# Designing a minibinder against a bacterial cold-shock domain

The target is a bacterial CSD (cold-shock domain) protein, and the sequence used here may be one domain of it.

Target sequence: MATGTITRIVKDRGFGFIQPEGATQEVFFHKSALESGSFDELAEGGTVEFDTEPDPRQPERSRAVRVRPRS

The site is a face of beta strands bordered by loops. Against it sits a helical minibinder of 80 residues.

Starting design: SSSETEKFISLVRSAFDYVLDMLEDYKKENGSVDKDERRELLSILKNIYEFTSEESSDEREKRIIKNMFYEFLEEFEKVQ

Structure prediction before any mutation:
């Protein structure tokens, strides 16, 4: 489990970017990765929890899955 | 800077990879990709391209993003 901050949210297109805590690289997420909460309620600067999985085509990178707002 | 450009390009590639993975996962789960799902996934890919191109700070970066988009489109079209 990881925690991060939403740096960009593109509400009308259904995706965004997260800056993971303690990492130098942002990660992408699509609204389909949302495990709980509503995508429309997410905001830039908001905190989320998520799991990480290796990116299949960039194995040195991780991608965000099972994203949820932190209450 | 060159480091910030590299980070942004890597992020864009990751986003395109995510869409291609969604397409491939759909095919694995369903045996094929129906027309409506294919159209939706293609729209996501195009939306990522348009947003990241607009966010890009210079023309060289925009050109790299454009080239990546067309490379990923080609791969997208290979998945049946």
């Amino acid at each position: 489990m990881a925690t991060g901050t939403i740096t960009r949210i593109v509400k009308d297109r259904g995706f965004g970017f997260i800056q993971p805590e303690g990492a130098t690289q942002e990660v992408f997420f699509h609204k389909s990765a949302l495990e709980s909460g509503s995508f429309d309620e997410l905001a830039e600067g908001g905190t989320v929890e998520f799991d990480t999985e290796p990116d299949p085509r960039q194995p040195e990178r991780s991608r965000a899955v099972r994203v949820r707002p932190r209450s | 800077s060159s480091s910030e450009t590299e980070k942004f390009i890597s992020l864009v590639r990751s986003a395109f990879d995510y869409v291609l993975d969604m397409l491939e996962d759909y095919k694995k789960e369903n045996g094929s990709v129906d027309k409506d799902e294919r159209r939706e996934l293609l729209s996501i890919l195009k939306n990522i391209y348009e947003f990241t191109s607009e966010e890009s700070s210079d023309e060289r970066e925009k050109r790299i993003i454009k080239n990546m988009f067309y490379e990923f489109l080609e791969e997208f079209e290979k998945v049946q």

The target's strands display the aromatic side chains F15, F17, F28 and H30, with R8, R61 and R63 alongside. Its loops contribute R13, T24 to E26, and D55 to Q58. The binder meets this surface mainly with helices 1 and 2.

All structures and effects on binding described here are computed predictions, not laboratory measurements. Each trial mutates the running best, which at first is the starting design.

## Helix 1 and the target's aromatic face

Q: Trial 1 makes L20F in binder helix 1. Should it be kept to improve affinity?

A: It is optional, as predicted binding seems unaffected. Binder L20 rests against target R57, while the phenylalanine finds no steady partner. Among other shifts, binder E24 loses its salt bridge to target R57, and binder S10 gains hydrogen bonds to target Q58. These may offset each other. The running best keeps L20.

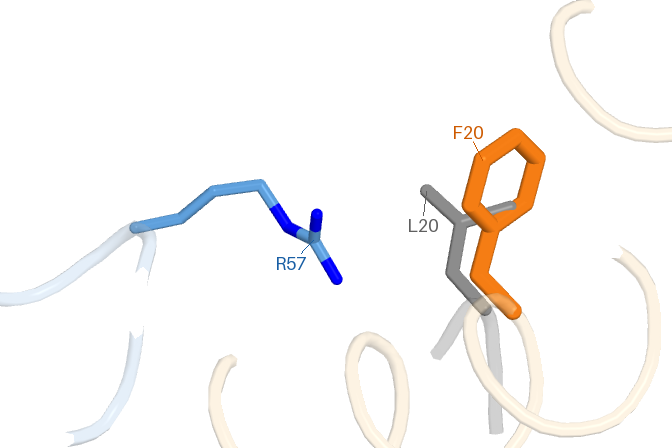
L20F beside target R57, with the old side chain in gray, the new one in orange and the target in blue. Throughout, dashed lines are the polar contacts of just the one model drawn; the text follows the consensus of the predictions, so the two can differ.

Q: Trial 2 combines K7I and D17N in helix 1 with I48S in helix 2. Would this variant bind more weakly than the running best, or more strongly?

A: Far more weakly, by prediction, so it is dropped. In the running best, binder K7 makes a backbone hydrogen bond with target Q25, binder D17 touches target R57 and Q58, and binder I48 lies on target F15 and F28. The variant cannot be placed reliably on the target. Losing nonpolar cover at position 48 is a plausible cause, but the three effects cannot be separated.

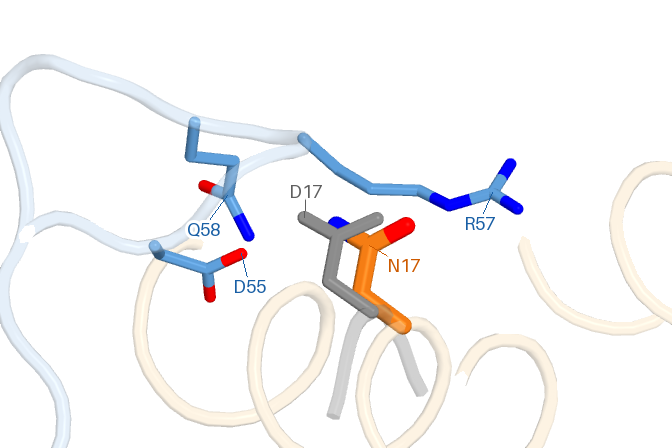
D17N with target D55, R57 and Q58.

Q: Up, down or flat: where does binding go after L11V, in helix 1, in trial 3?

A: Down, in the prediction. Valine touches the same target residues as leucine, F17, E26 and V27, while binder D21 stops packing against target R63. The shorter, beta-branched side chain may fill the space less well or favor the helix less. L11 stays.

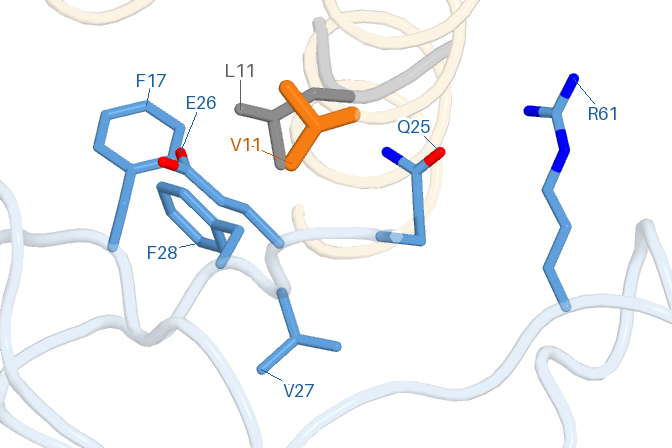
L11V among target F17, Q25, E26, V27, F28 and R61.

Q: I'm curious about trial 4: does R13I, in binder helix 1, leave the target more firmly bound?

A: No, it is predicted to be held about as firmly. Arginine and isoleucine both lean on target Q58, which suggests that this contact needs no charge. The binder keeps R13.

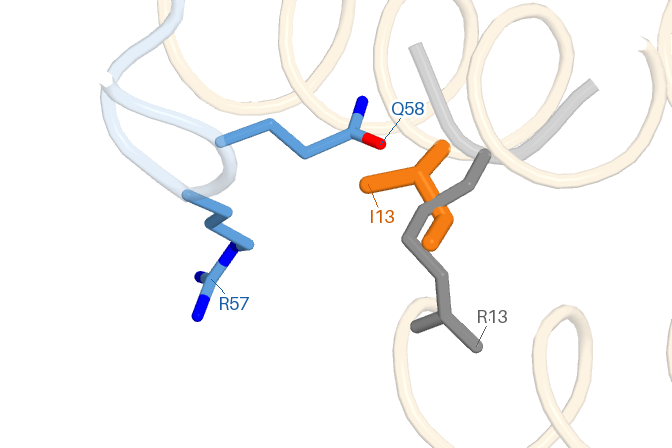
Binder R13I next to target R57 and Q58.

Q: Should trial 5's mutations, S14M and A15V in helix 1 and I48L in helix 2, go forward?

A: No, they seem to undermine predicted binding severely. Beforehand, binder S14 hydrogen-bonds to target D55, and binder A15 and I48 both touch target F28. Afterward, no dependable binding arrangement emerges. Extra bulk may crowd the aromatic face, though no single mutation can be blamed.

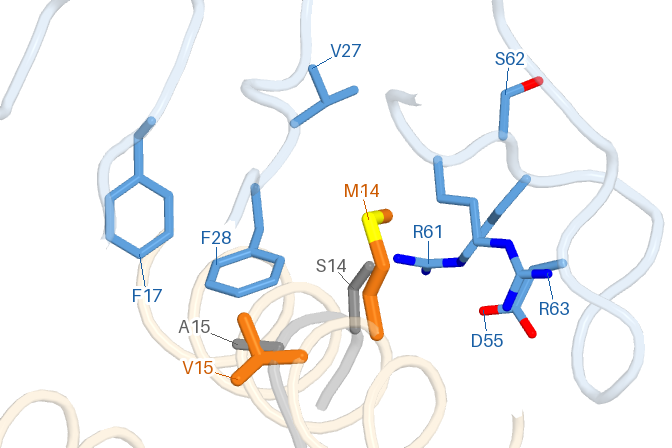
S14M and A15V with target residues including F17, F28, D55 and R61.

Q: Would the A15K variant of trial 6 be a weaker or a stronger binder than the running best?

A: Much weaker, the prediction says, and its position on the target is uncertain. The methyl group of binder A15 sits against target F28, where a long, charged lysine probably finds neither room nor a polar partner. A15 stays.

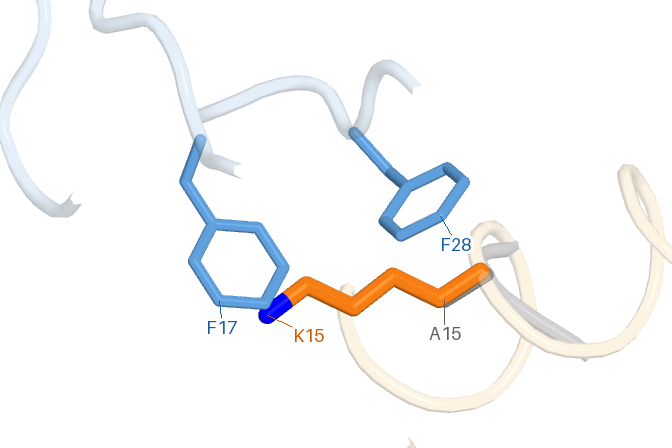
A15K, laid onto the earlier design's pose, with target F17 and F28.

## Around the target's D55 loop and neighboring strands

Q: Trial 7 makes D21N in helix 1. Is binding up, down or flat?

A: Up, as modelled. Binder D21 forms salt bridges with target R57 and R63, but also sits near the negative charge of target D55. Asparagine gives up those bridges, hydrogen-bonds to D55 and rests on target P56 and R57. Turning a repulsion into a hydrogen bond at nearly the same size probably explains the gain. Binder Y18 also gains a hydrogen bond to the backbone of target A64, and binder M22 replaces it against target H30. D21N enters the running best.

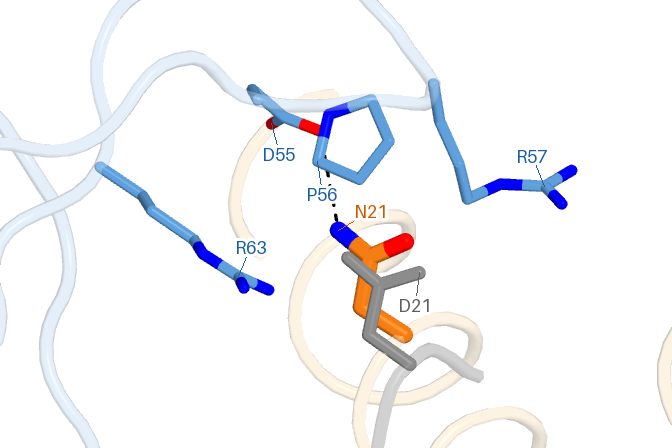
D21N with target D55, P56, R57 and R63.

Q: I'd value your view on trial 8: do N21R in helix 1 and I44N and F51T in helix 2 tighten the hold on the target?

A: No, the predicted hold is far looser, and no convincing complex forms. The mutations replace binder N21, which bonds to target D55; binder I44, which touches target H30; and binder F51, which covers target R8, V10, F15 and F17. Any of these losses could matter, and none of the mutations is kept.

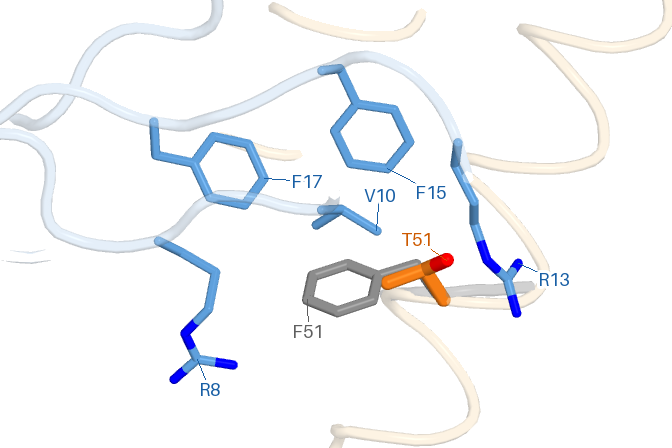
F51T, laid onto the earlier design's pose, with target R8, V10, R13, F15 and F17.

Q: Does N21H, in trial 9, belong in the design?

A: No, it appears to cut predicted binding sharply. Histidine touches and hydrogen-bonds to target R63, leaving behind asparagine's contacts with target D55, P56 and R57. The ring may fit that loop less well than the small amide. N21 stays.

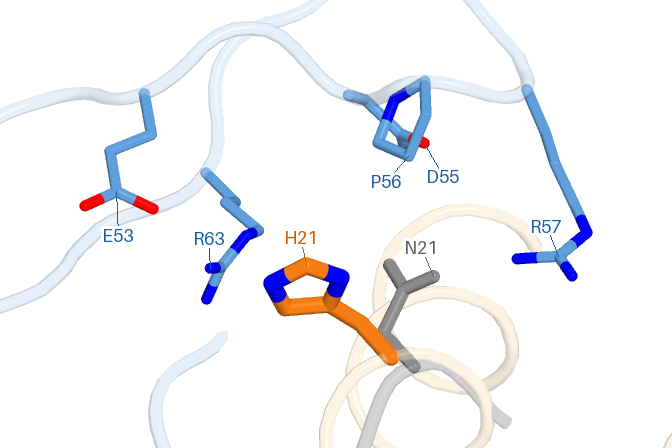
N21H with target E53, D55, P56, R57 and R63.

Q: Trial 10 makes Y18F in helix 1. Would binding be weaker or stronger?

A: Most likely weaker, according to the prediction. Binder Y18 lies against target F28, F29 and R63 and hydrogen-bonds to the backbone of target A64. Phenylalanine lacks the hydroxyl and touches target F28 and H30, while binder M22 loses H30. The missing hydrogen bond is a likely cost, and Y18 stays.

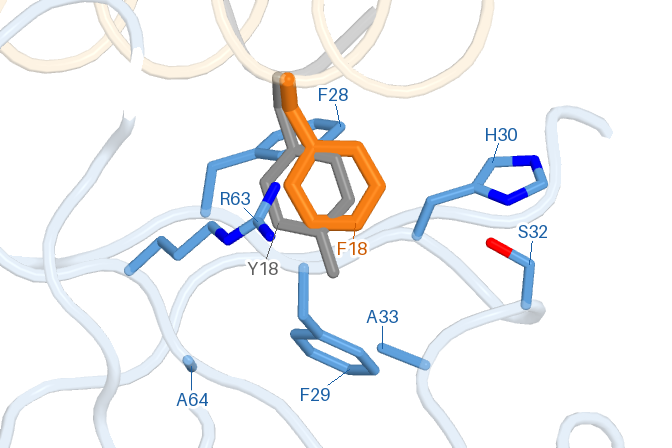
Y18F with target residues including F28, F29, H30, R63 and A64.

Q: Up, down or flat after A15Y in trial 11?

A: Far down, as computed, with no trustworthy placement on the target. Tyrosine might seem a good partner for target F28, but it fares as lysine does. The shared problem is probably size, in a space that suits alanine. A15 stays.

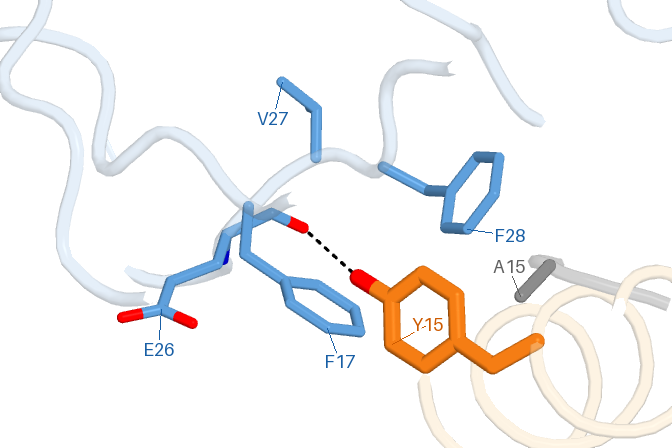
A15Y with target F17, E26, V27 and F28.

Q: I wonder about E75W, in helix 3, in trial 12. Is the target bound more firmly?

A: No, about as firmly, by prediction. Binder E75 forms a salt bridge with target R57, and tryptophan lies against that same arginine. One kind of contact may substitute for the other. The running best keeps E75.

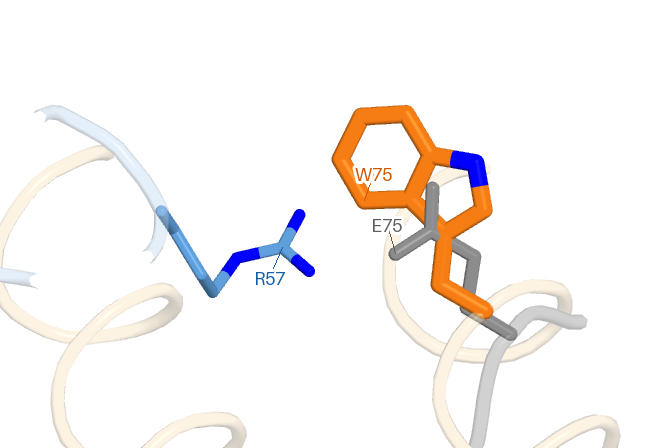
E75W beside target R57.

## The site's rim and the surface around target F28

Q: Should trial 13's K7R and S10N in helix 1, with K46E in helix 2, be carried forward?

A: Yes, together they seem to boost predicted binding, and all three join the running best. Binder R7 keeps the backbone hydrogen bond with target Q25 and adds contact with target T24. Binder N10 only grazes target Q25 and R61, losing serine's hydrogen bond to R61, and position 46 has no steady target contact before or after. Elsewhere, binder L11 gains target F28, binder R13 nears the like charge of target R61, binder Y18 loses its bond to target A64, and binder M22 leaves target H30. These mixed changes do not clearly explain the gain or single out a mutation.

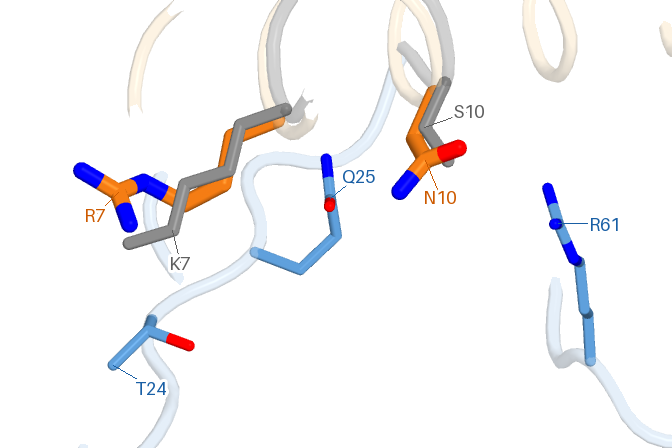
K7R and S10N with target T24, Q25 and R61.

Q: Trial 14 makes Y18F on this new running best. Weaker or stronger?

A: Probably neither, as predicted binding is roughly equal. Here binder Y18 rests on target F28 without the bond to target A64, and phenylalanine touches target F28 and H30. Taken with trial 10, this suggests that the hydroxyl matters when it has a partner. Y18 stays.

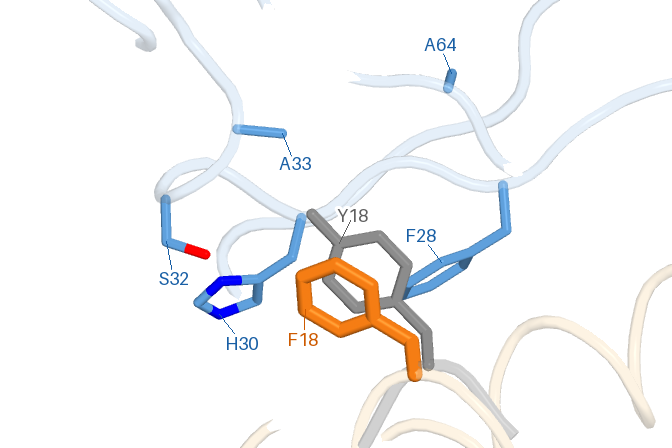
Y18F with target F28, H30, S32, A33 and A64.

Q: Is binding up, down or flat after N47G, in helix 2, in trial 15?

A: Up, in the prediction, and N47G joins the running best. Binder N47 touches target R13 and makes a backbone hydrogen bond with it. Glycine only brushes target R13 and F15, while binder M22 regains target H30. Removing the side chain may let the helices settle better, but the contacts alone do not establish why.

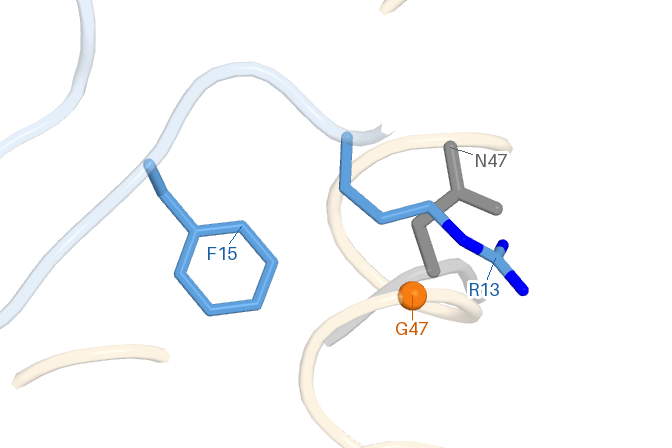
N47G with target R13 and F15.

Q: I'm curious whether S14N, in helix 1, strengthens the grip in trial 16. Does it?

A: No, the expected grip is about the same. In this running best, binder S14 only skims target F28, and asparagine only skims target R61, so neither seems to contribute much. S14 stays.

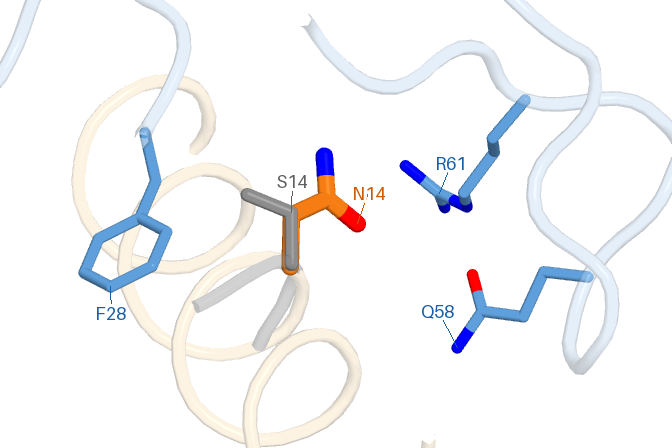
S14N with target F28, Q58 and R61.

## The whole interface

The overall best is the design from trial 15, carrying K7R, S10N, D21N, K46E and N47G. It is predicted to bind far better than the starting design, with a confidently modelled interface.

Final design: SSSETERFINLVRSAFDYVLNMLEDYKKENGSVDKDERRELLSILEGIYEFTSEESSDEREKRIIKNMFYEFLEEFEKVQ

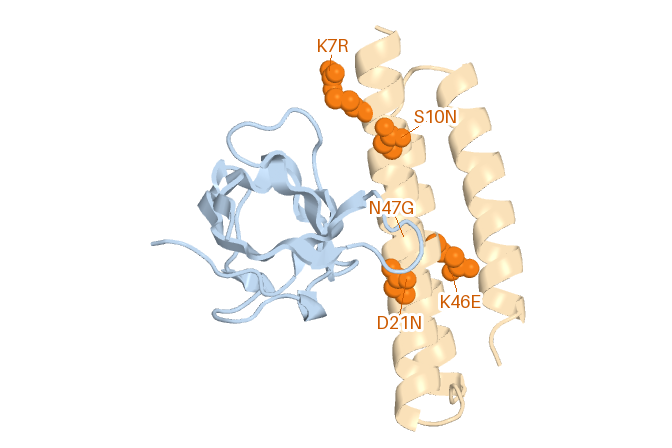
The final complex, with the target in pale blue, the binder in pale orange and the side chains that differ from the start as orange spheres.

The predictions favor nonpolar cover over target F15, F17 and F28, supplied by binder L11, A15, I48 and F51, with binder M22 and I44 against target H30. Leucine does better than valine at position 11, and position 15 appears to need a small side chain. Positions 44, 48 and 51 change only in combined trials, so their individual needs are less certain. Tyrosine is the safer aromatic residue at position 18, where it again bonds to the backbone of target A64 in the final complex.

At the rim, the favored design pairs binder D17 and E24 with target R57, binder E50 with target R13, and binder E55 with target R8. Binder position 21, beside target D55, does best with a small neutral amide. Glycine is favored at binder position 47, as are R7, N10 and E46 as a set. The predictions argue against bulk at position 15, aspartate or histidine at 21 and, more tentatively, polar replacements for the nonpolar contacts of helix 2.